A binder to this site on a topoisomerase DNA-binding C4 zinc finger domain-containing protein from Eubacteriales faced a mixed chemical problem. The surface combined a heavily charged helix, strands with exposed backbone groups, and a loop rich in nonpolar side chains. Covering the greasy parts risked burying the charges beside them without a partner.

The binder was a nanobody, numbered sequentially along its chain, as was the target. All structures and outcomes here are unverified predictions from a structural model. Each design made swaps in the best binder so far, called the parent sequence.

Target: MNEFIREGWQDCDNCGKEYLVRKVKYPITDSAHTINCPYCYAIVGKVPKGTDDYDLLTKEEMLRRQEDYNSRPECPECGKKMVIREGYSKFWGCSNFPTCNGSRKIQE

Starting nanobody: EVQLQASGGGLVQAGGSLRLSCAASGSTYSIFAMAWYRQSPGKERELVAKSRYGRTYYADSVKGRFTISNDAAKNTVDLQMNSLKPEDTAVYYCNAALLNPNDPFSFSGIVWGQGTQVTVSS

Structure prediction before any mutation:
């Protein structure tokens, strides 16, 4: 039996705190598992084996992700966000690699 | 980029315990989830336990015996394995799921650590 998991803002039935539910694709096939409140860990749903999954976000985590995203440099060649990569030493590499080979040195 | 280092495997008698550890380094702010999987010869790799920002998930075969714990400040995820059975014998792998660098509300991929052998003798 599928337990229903609605996207959007929801209150936890156990602790009362509000969280955001988003449908996502997990990068690999997972076994069936439970989905839990990000605050109190009460079970709020289930997902079957597969790549369909859910991300349950607190407002704090949403802000953290946005701040991290905004803090990353843009690629000087294509404008996509850059990621930390490691060759001989760490550097910013274009997230569109290998289509784009832009890079930046890491500032101290 | 994220690198994972797994440790803690070994040989143990049935009923015994082991603790596996997986440490993440690099761009660890992009980690959405960390998990332990295992694979026995001739079988598909299976999820054992997963941690997502302090939330935990377990395969039915290990519930009540295994405990996953994470320390977000240290970017580590440990798997405490108690009441081990011969059927728990496998190579154990940790992995991390990463946020998409161009859309922090979607995922881009998985990085895997090296396997660590757990052997449970009867």
């Amino acid at each position: 039996m599928n337990e229903f998991i609605r996207e959007g803002w929801q209150d936890c039935d156990n602790c009362g705190k509000e969280y955001l539910v988003r449908k996502v694709k997990y990068p690999i096939t997972d076994s069936a598992h439970t989905i839990n409140c990000p605050y109190c860990y009460a079970i709020v749903g289930k997902v079957p084996k597969g790549t369909d999954d859910y991300d349950l976000l607190t407002k704090e985590e949403m802000l953290r992700r946005q701040e991290d995203y905004n803090s990353r440099p843009e690629c000087p060649e294509c404008g996509k966000k850059m990621v930390i990569r490691e060759g001989y030493s760490k550097f910013w590499g274009c997230s569109n690699f290998p289509t784009c080979n832009g890079s930046r040195k890491i500032q101290e | 980029e994220v690198q994972l280092q797994a440790s803690g495997g070994g040989l143990v008698q049935a009923g015994g315990s082991l603790r596996l550890s997986c440490a993440a380094s690099g761009s660890t702010y992009s980690i959405f989830a960390m998990a332990w999987y295992r694979q026995s010869p001739g079988k598909e790799r299976e999820l054992v336990a997963k941690s997502r920002y302090g939330r935990t998930y377990y395969a039915d075969s290990v519930k009540g015996r295994f405990t996953i714990s994470n320390d977000a400040a240290k970017n580590t995820v440990d798997l405490q394995m108690n009441s081990l059975k011969p059927e728990d014998t496998a190579v154990y792998y940790c992995n991390a799921a990463l946020l998409n660098p161009n859309d922090p509300f979607s995922f881009s991929g998985i990085v895997w650590g090296q396997g660590t052998q757990v052997t449970v003798s009867s």

## Design 1: position 99

Checked in silico, Leu99→Asp looked like a large downgrade. In CDR3, the leucine had rested against Arg65 of the target's helix, and with aspartate the model found no credible docked arrangement. An acid beside an arginine might seem attractive, but this position probably needed a nonpolar surface against the arginine's long side chain.

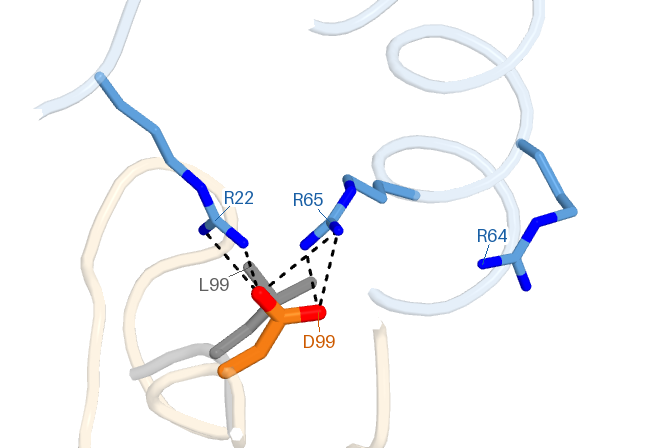
Leu99→Asp near target Arg22, Arg64 and Arg65, with the old side chain gray, the new one orange and target residues blue. In every panel, a dashed line is a polar contact in that particular model; the text goes by what most predictions agree on, which may be fewer bonds.

## Design 2: position 32

With Phe32→Tyr present, the binder's hold was predicted to tighten. This CDR1 ring kept its contacts with target Tyr26 and Asp55, reached Arg65, and gained a hydrogen bond to Asp55. The hydroxyl plausibly gave the carboxylate a partner while preserving the aromatic packing. This became the parent sequence.

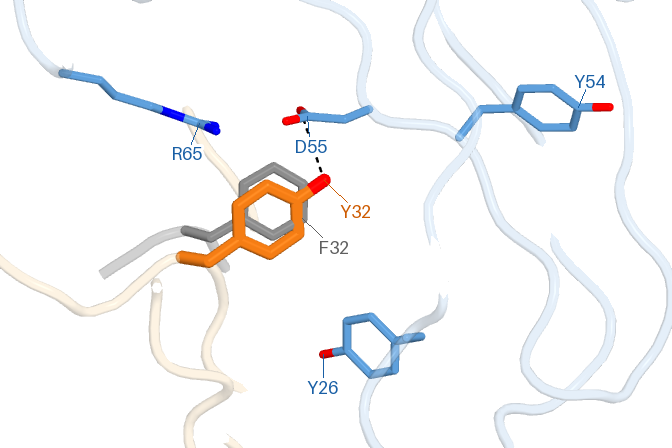
Phe32→Tyr with target Tyr26, Asp55 and Arg65.

## Design 3: positions 54, 105, 107 and 109

Gly54→Glu + Phe105→Met + Phe107→Trp + Gly109→Val was predicted to be far worse than the parent sequence. The binder docked differently. In CDR3, Met105 lacked the phenylalanine's contact with target Leu57, and Trp107 kept only Lys25 of the target's Val24–Pro27 stretch. Glu54 and Val109 offered little in return. Lost nonpolar packing may have mattered, although no swap could be singled out.

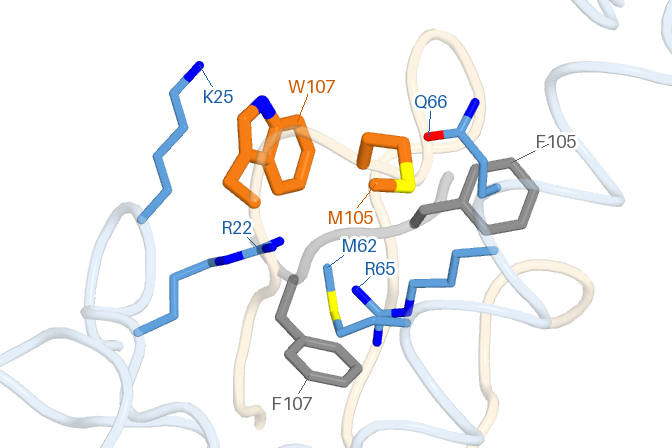
Phe105→Met + Phe107→Trp with target Lys25, Met62 and Arg65, the old binder laid onto the new pose.

## Design 4: position 27

Relative to the parent sequence, Ser27→Asp gave an equivalent predicted binder. The CDR1 aspartate retained serine's hydrogen bond to the backbone of target Ile84, leaned on Val83 and Ile84, and formed a salt bridge with Arg72. The cost of stripping water from the charges may have offset their attraction. The swap was set aside.

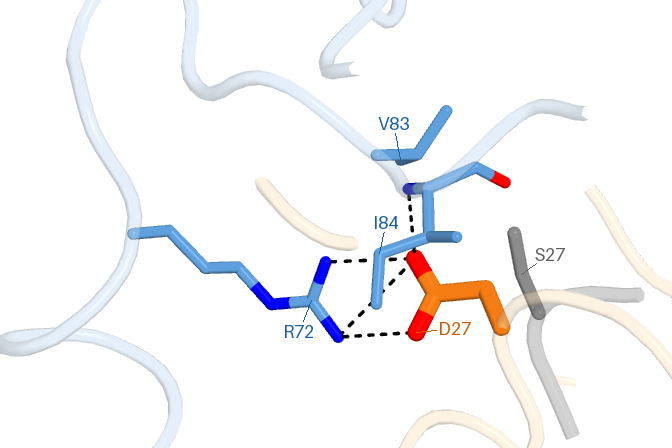
Ser27→Asp with target Arg72, Val83 and Ile84.

## Design 5: position 107

The Phe107→Leu variant was expected to bind about as tightly as the parent sequence, which was retained. Leucine still covered target Tyr26 and Pro27 but no longer reached Val24 or Lys25. Binder Tyr32 lost its hydrogen bond, while the backbone of binder Pro101 gained one to target Arg72. An aromatic ring seemed unnecessary at 107.

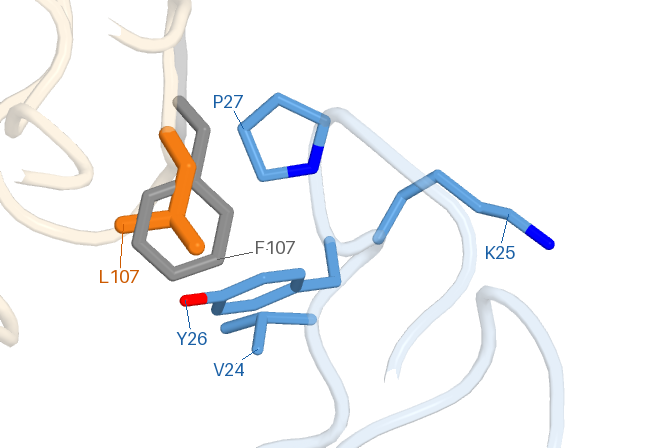
Phe107→Leu with target Val24, Lys25, Tyr26 and Pro27.

## Design 6: positions 27, 29, 107 and 110

In silico, Ser27→Asp + Tyr29→Ser + Phe107→Leu + Ile110→Pro looked like an upgrade. Binder Tyr29 had simply leaned on target Asp68, whereas serine hydrogen-bonded to Asp68 and Arg72 and, through its backbone, to Arg64. Asp27 again paired with target Arg72. Leu107 lay against target Val24, Tyr26 and Pro27, and Pro110 kept isoleucine's contacts with Pro27 and Ile28, perhaps while stiffening CDR3.

Since Asp27 and Leu107 had each been neutral alone, the gain probably came from Ser29, Pro110 or the combination. All four swaps entered the parent sequence.

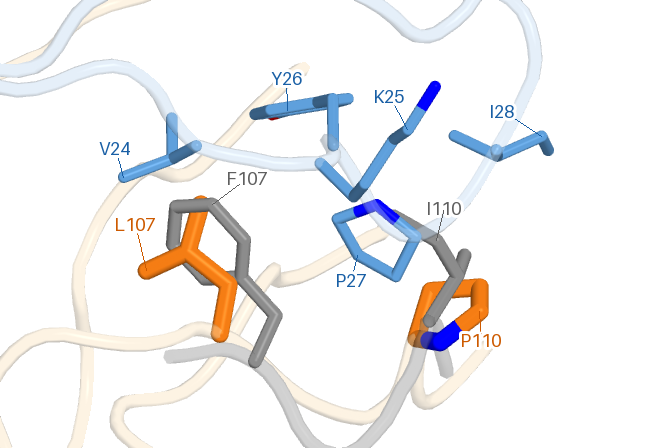
Phe107→Leu + Ile110→Pro along target Val24 to Ile28.

## Design 7: positions 50, 57, 97 and 99

With Lys50→Glu + Tyr57→Gln + Ala97→Met + Leu99→Asn, the modelled hold loosened greatly. The binder shifted, and of the new residues only Asn99 kept a steady contact, with target Arg65. CDR2 lost the Lys50 salt bridge to target Asp30 and the Tyr57 contacts with the target strand from His33 to Asn36. Ala97's fit against target Tyr26 and Pro27 also vanished. Charge repulsion and crowding were both plausible, and new salt bridges elsewhere did not compensate.

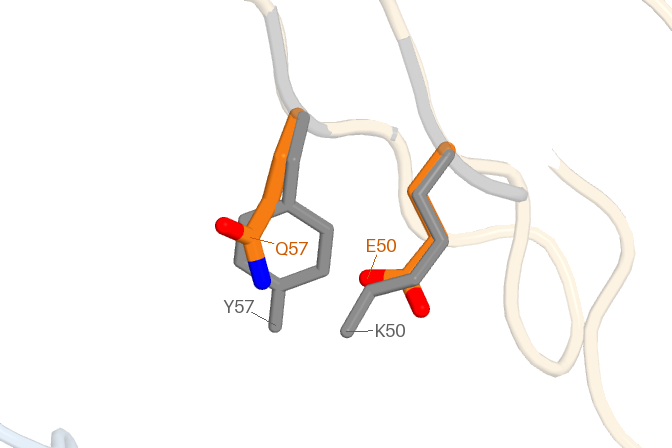
Tyr57→Gln + Lys50→Glu, the old binder laid onto the new pose, with no target residue near enough to draw.

## Design 8: position 54

Gly54→Leu came out level with the parent sequence in the prediction and was not kept. Leucine settled against target Tyr41, which the CDR2 glycine had only grazed. However, binder Arg55 lost that same tyrosine and binder Arg52 lost its salt bridge to target Asp53, suggesting an exchange of contacts with no net benefit.

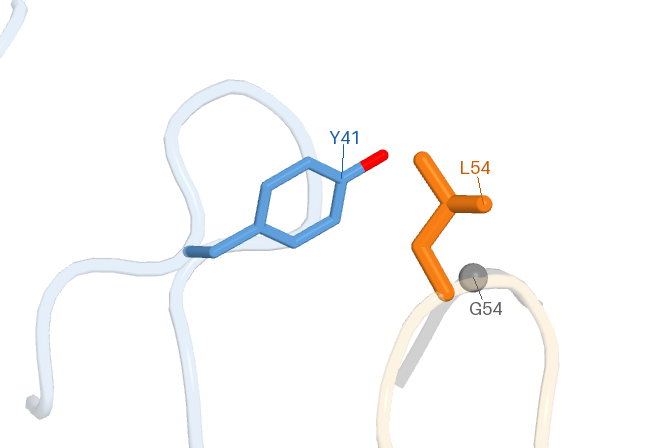
Gly54→Leu beside target Tyr41.

## Design 9: position 102

Relative to the parent sequence, Asn102→Gly left predicted binding about unchanged and was not adopted. The CDR3 asparagine had hydrogen-bonded to target Ser95 and the Lys81 backbone, while glycine merely brushed Tyr69. Those bonds were apparently worth little, perhaps because water could satisfy the same groups.

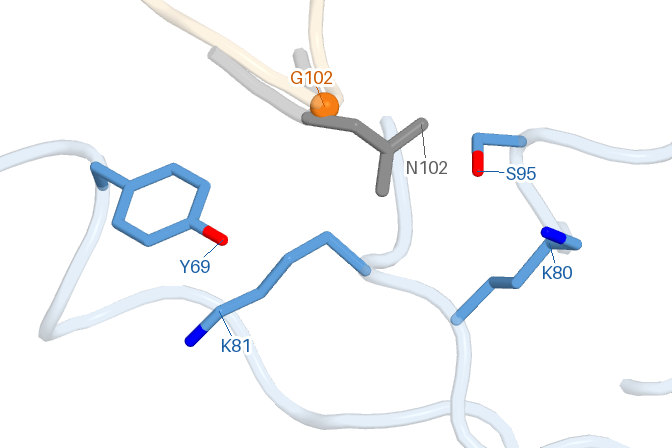
Asn102→Gly with target Tyr69, Lys81 and Ser95.

## Design 10: position 32

The Tyr32→Ile variant was predicted to bind far less tightly than the parent sequence. Isoleucine touched target Arg65 but gave up Tyr26 and Asp55. Binder Ala97 and Leu107 also lost contacts on the target's Tyr26–Pro27 loop, so the flat ring probably supported a whole cluster that a branched side chain could not.

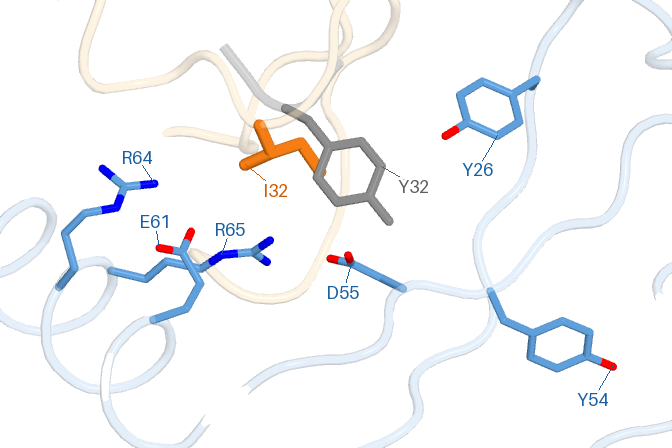
Tyr32→Ile with target Tyr26, Asp55 and Arg65.

## Design 11: positions 29, 50, 105 and 107

Checked in silico, Ser29→Thr + Lys50→Gln + Phe105→Leu + Leu107→Ile looked like a major downgrade. No reliable complex emerged, so the cause could not be traced. Although modest individually, the swaps removed the charge facing target Asp30 and the ring lying on Leu57, Met62 and Arg65.

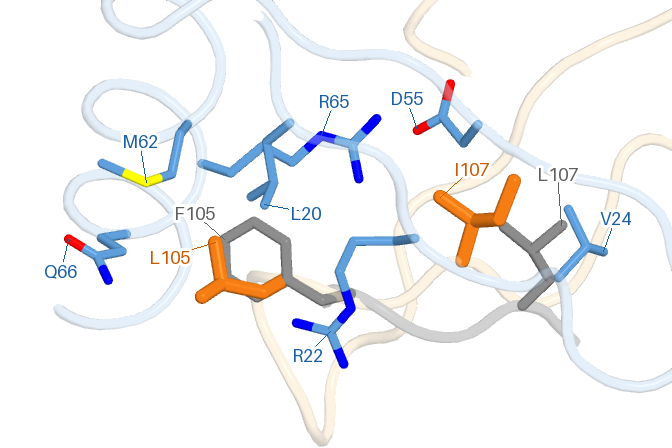
Phe105→Leu + Leu107→Ile with target Val24, Met62 and Arg65.

## Design 12: position 101

With Pro101→Leu, the binder's hold was expected to loosen. Proline had fitted against target Val83 and Ser95, and leucine kept only Val83. Neighbouring binder Asn102 lost its bond to the target's Lys81 backbone, but that bond had already appeared dispensable. Proline's compact shape or its restraint on CDR3 was the likelier loss.

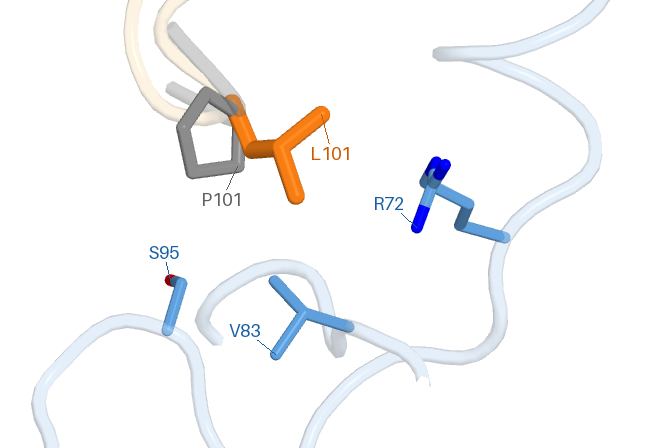
Pro101→Leu with target Arg72, Val83 and Ser95.

## Design 13: positions 27, 53, 101 and 107

Asp27→Glu + Tyr53→Asn + Pro101→Val + Leu107→Pro fared far worse than the parent sequence in the model. No convincing binding mode remained to explain why. The swaps had altered contacts across the site, including the hydrogen bonds from CDR2's Tyr53 to target Glu61 and Arg65. Moving a proline within CDR3 may also have distorted that loop.

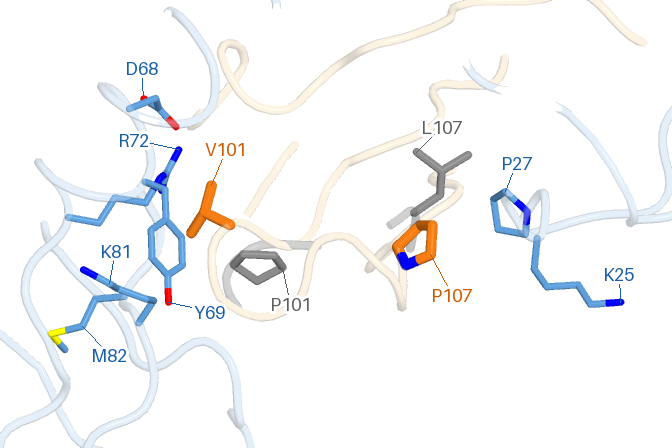
Leu107→Pro + Pro101→Val with target Pro27, Tyr69 and Arg72, the variant laid onto the earlier design's pose.

## Design 14: position 29

Relative to the parent sequence, Ser29→Thr made an equally good predicted binder. Threonine preserved the hydrogen bonds to target Asp68 and Arg72, losing only the backbone bond to Arg64. Either small hydroxyl side chain seemed suitable, making this swap an unlikely sole cause of design 11's result. Serine stayed.

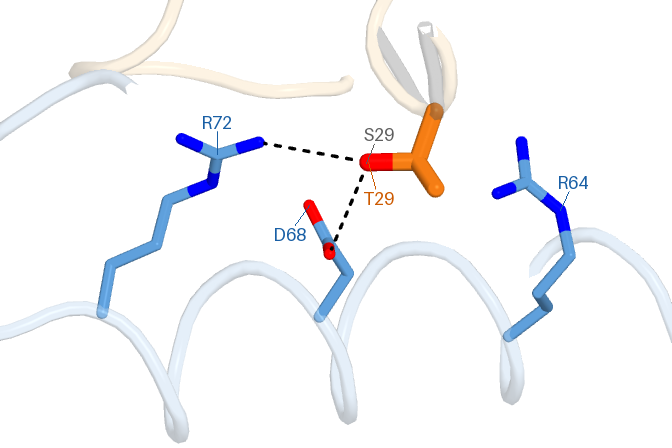
Ser29→Thr with target Arg64, Asp68 and Arg72.

## Design 15: positions 32, 57, 99 and 104

The Tyr32→Trp + Tyr57→Pro + Leu99→Asp + Pro104→Leu variant was computed to bind much less tightly than the parent sequence. Trp32 still hydrogen-bonded to target Asp55 but left Tyr26, and Pro57 abandoned the target strand. Asp99 formed salt bridges with target Arg22 and Arg65, and Leu104 spread along the helix. These additions evidently did not outweigh the losses, though the blame could not be apportioned.

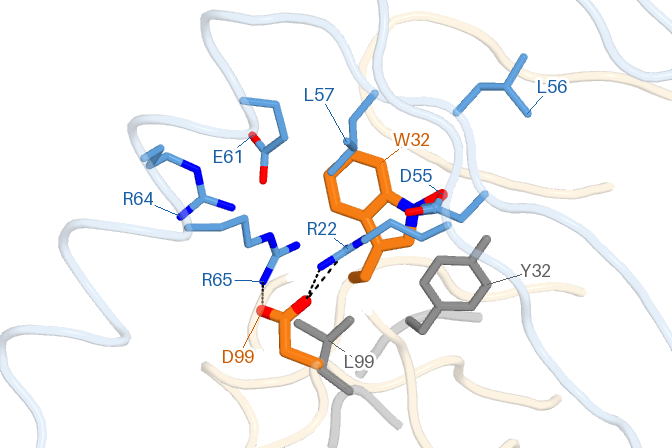
Tyr32→Trp + Leu99→Asp with target Arg22, Asp55 and Arg65.

## Design 16: positions 26, 53, 54 and 101

In silico, Gly26→Asp + Tyr53→Phe + Gly54→Asp + Pro101→Ile looked like a downgrade. Without its hydroxyl, binder residue 53 lost its bonds to target Glu61 and Arg65. Ile101 traded target Ser95 for Arg72, Asp54 met Tyr41, and Asp26 stayed peripheral. Either the missing hydroxyl or the missing proline could have contributed.

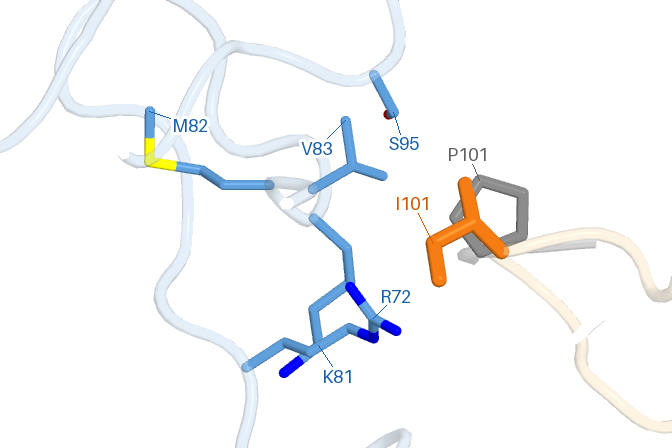
Pro101→Ile with target Arg72, Val83 and Ser95.

## Design 17: position 32

With Tyr32→Ser, the predicted hold weakened sharply. Serine only skimmed target Arg65, and binder Ala97 again lost target Tyr26 and Pro27. A hydroxyl apparently helped here only when a ring carried it out to target Asp55 and filled the space between.

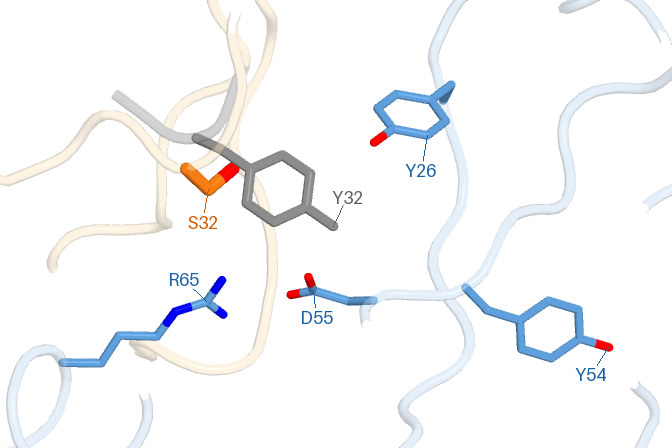
Tyr32→Ser with target Tyr26, Asp55 and Arg65.

## Design 18: positions 53, 54, 108 and 109

Tyr53→Trp + Gly54→Tyr + Ser108→Tyr + Gly109→Trp was predicted to fall far below the parent sequence. Trp53 lost the hydrogen bonds to the target helix, and of the new rings only Tyr54 packed appreciably, on target Pro38. Binder Ala97 and Leu107 came away from target Pro27, suggesting that the added bulk disturbed the existing fit.

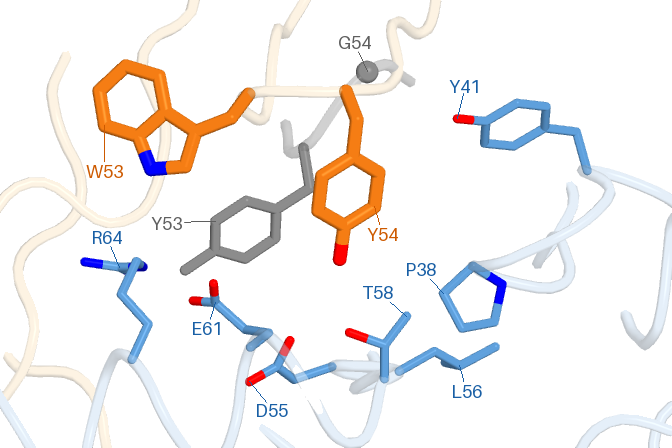
Tyr53→Trp + Gly54→Tyr with target Pro38, Glu61 and Arg64.

## Design 19: positions 52, 53, 102 and 109

Relative to the parent sequence, Arg52→Lys + Tyr53→Leu + Asn102→Gln + Gly109→Tyr made a poorer predicted binder. Lys52 preserved the salt bridge to target Asp53, Gln102 kept asparagine's hydrogen bonds, and Tyr109 hardly engaged. Leu53 could not hydrogen-bond to target Glu61 or Arg65, and binder Tyr32 lost its bond to target Asp55. These polar losses were a plausible but unisolated cause.

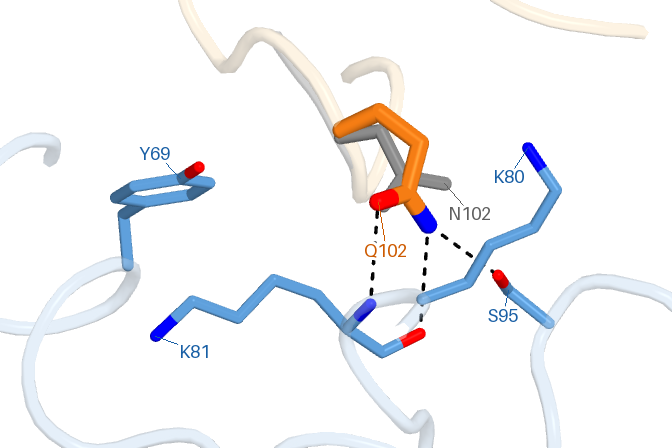
Asn102→Gln with target Lys80, Lys81 and Ser95.

## What the predictions favored

Design 6 was the best overall, carrying Ser27→Asp + Tyr29→Ser + Phe32→Tyr + Phe107→Leu + Ile110→Pro. It was predicted to bind far better than the starting nanobody, through a confidently modelled interface.

Final sequence: EVQLQASGGGLVQAGGSLRLSCAASGDTSSIYAMAWYRQSPGKERELVAKSRYGRTYYADSVKGRFTISNDAAKNTVDLQMNSLKPEDTAVYYCNAALLNPNDPFSLSGPVWGQGTQVTVSS

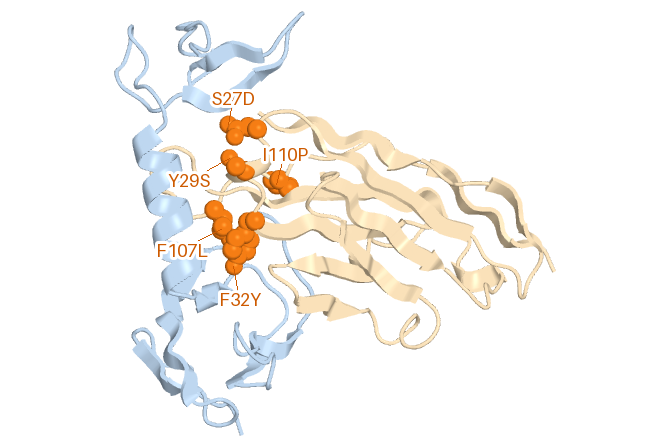
The final complex, with the target pale blue, the binder pale orange and side chains that differ from the start as orange spheres.

The clearest predicted preferences were for tyrosine at binder position 32, spanning target Tyr26 and Asp55, leucine at 99 against target Arg65, and proline at 101 against target Val83 and Ser95. Serine or threonine at 29 suited target Asp68 and Arg72, and leucine or phenylalanine at 107 covered the target's Tyr26–Pro27 loop.

Evidence from combined swaps, and so less certain, favored keeping binder Lys50 opposite target Asp30, binder Tyr53 and Phe105 on the helix, binder Tyr57 on the His33–Asn36 strand, and a small residue at 97. Binder positions 27, 54 and 102 each tolerated a single swap.

The predictions argued against aspartate at 99, losing the ring at 32, and crowding the margins with large aromatics. They favored close nonpolar packing and well-placed hydroxyls, while extra salt bridges alone brought no evident gain.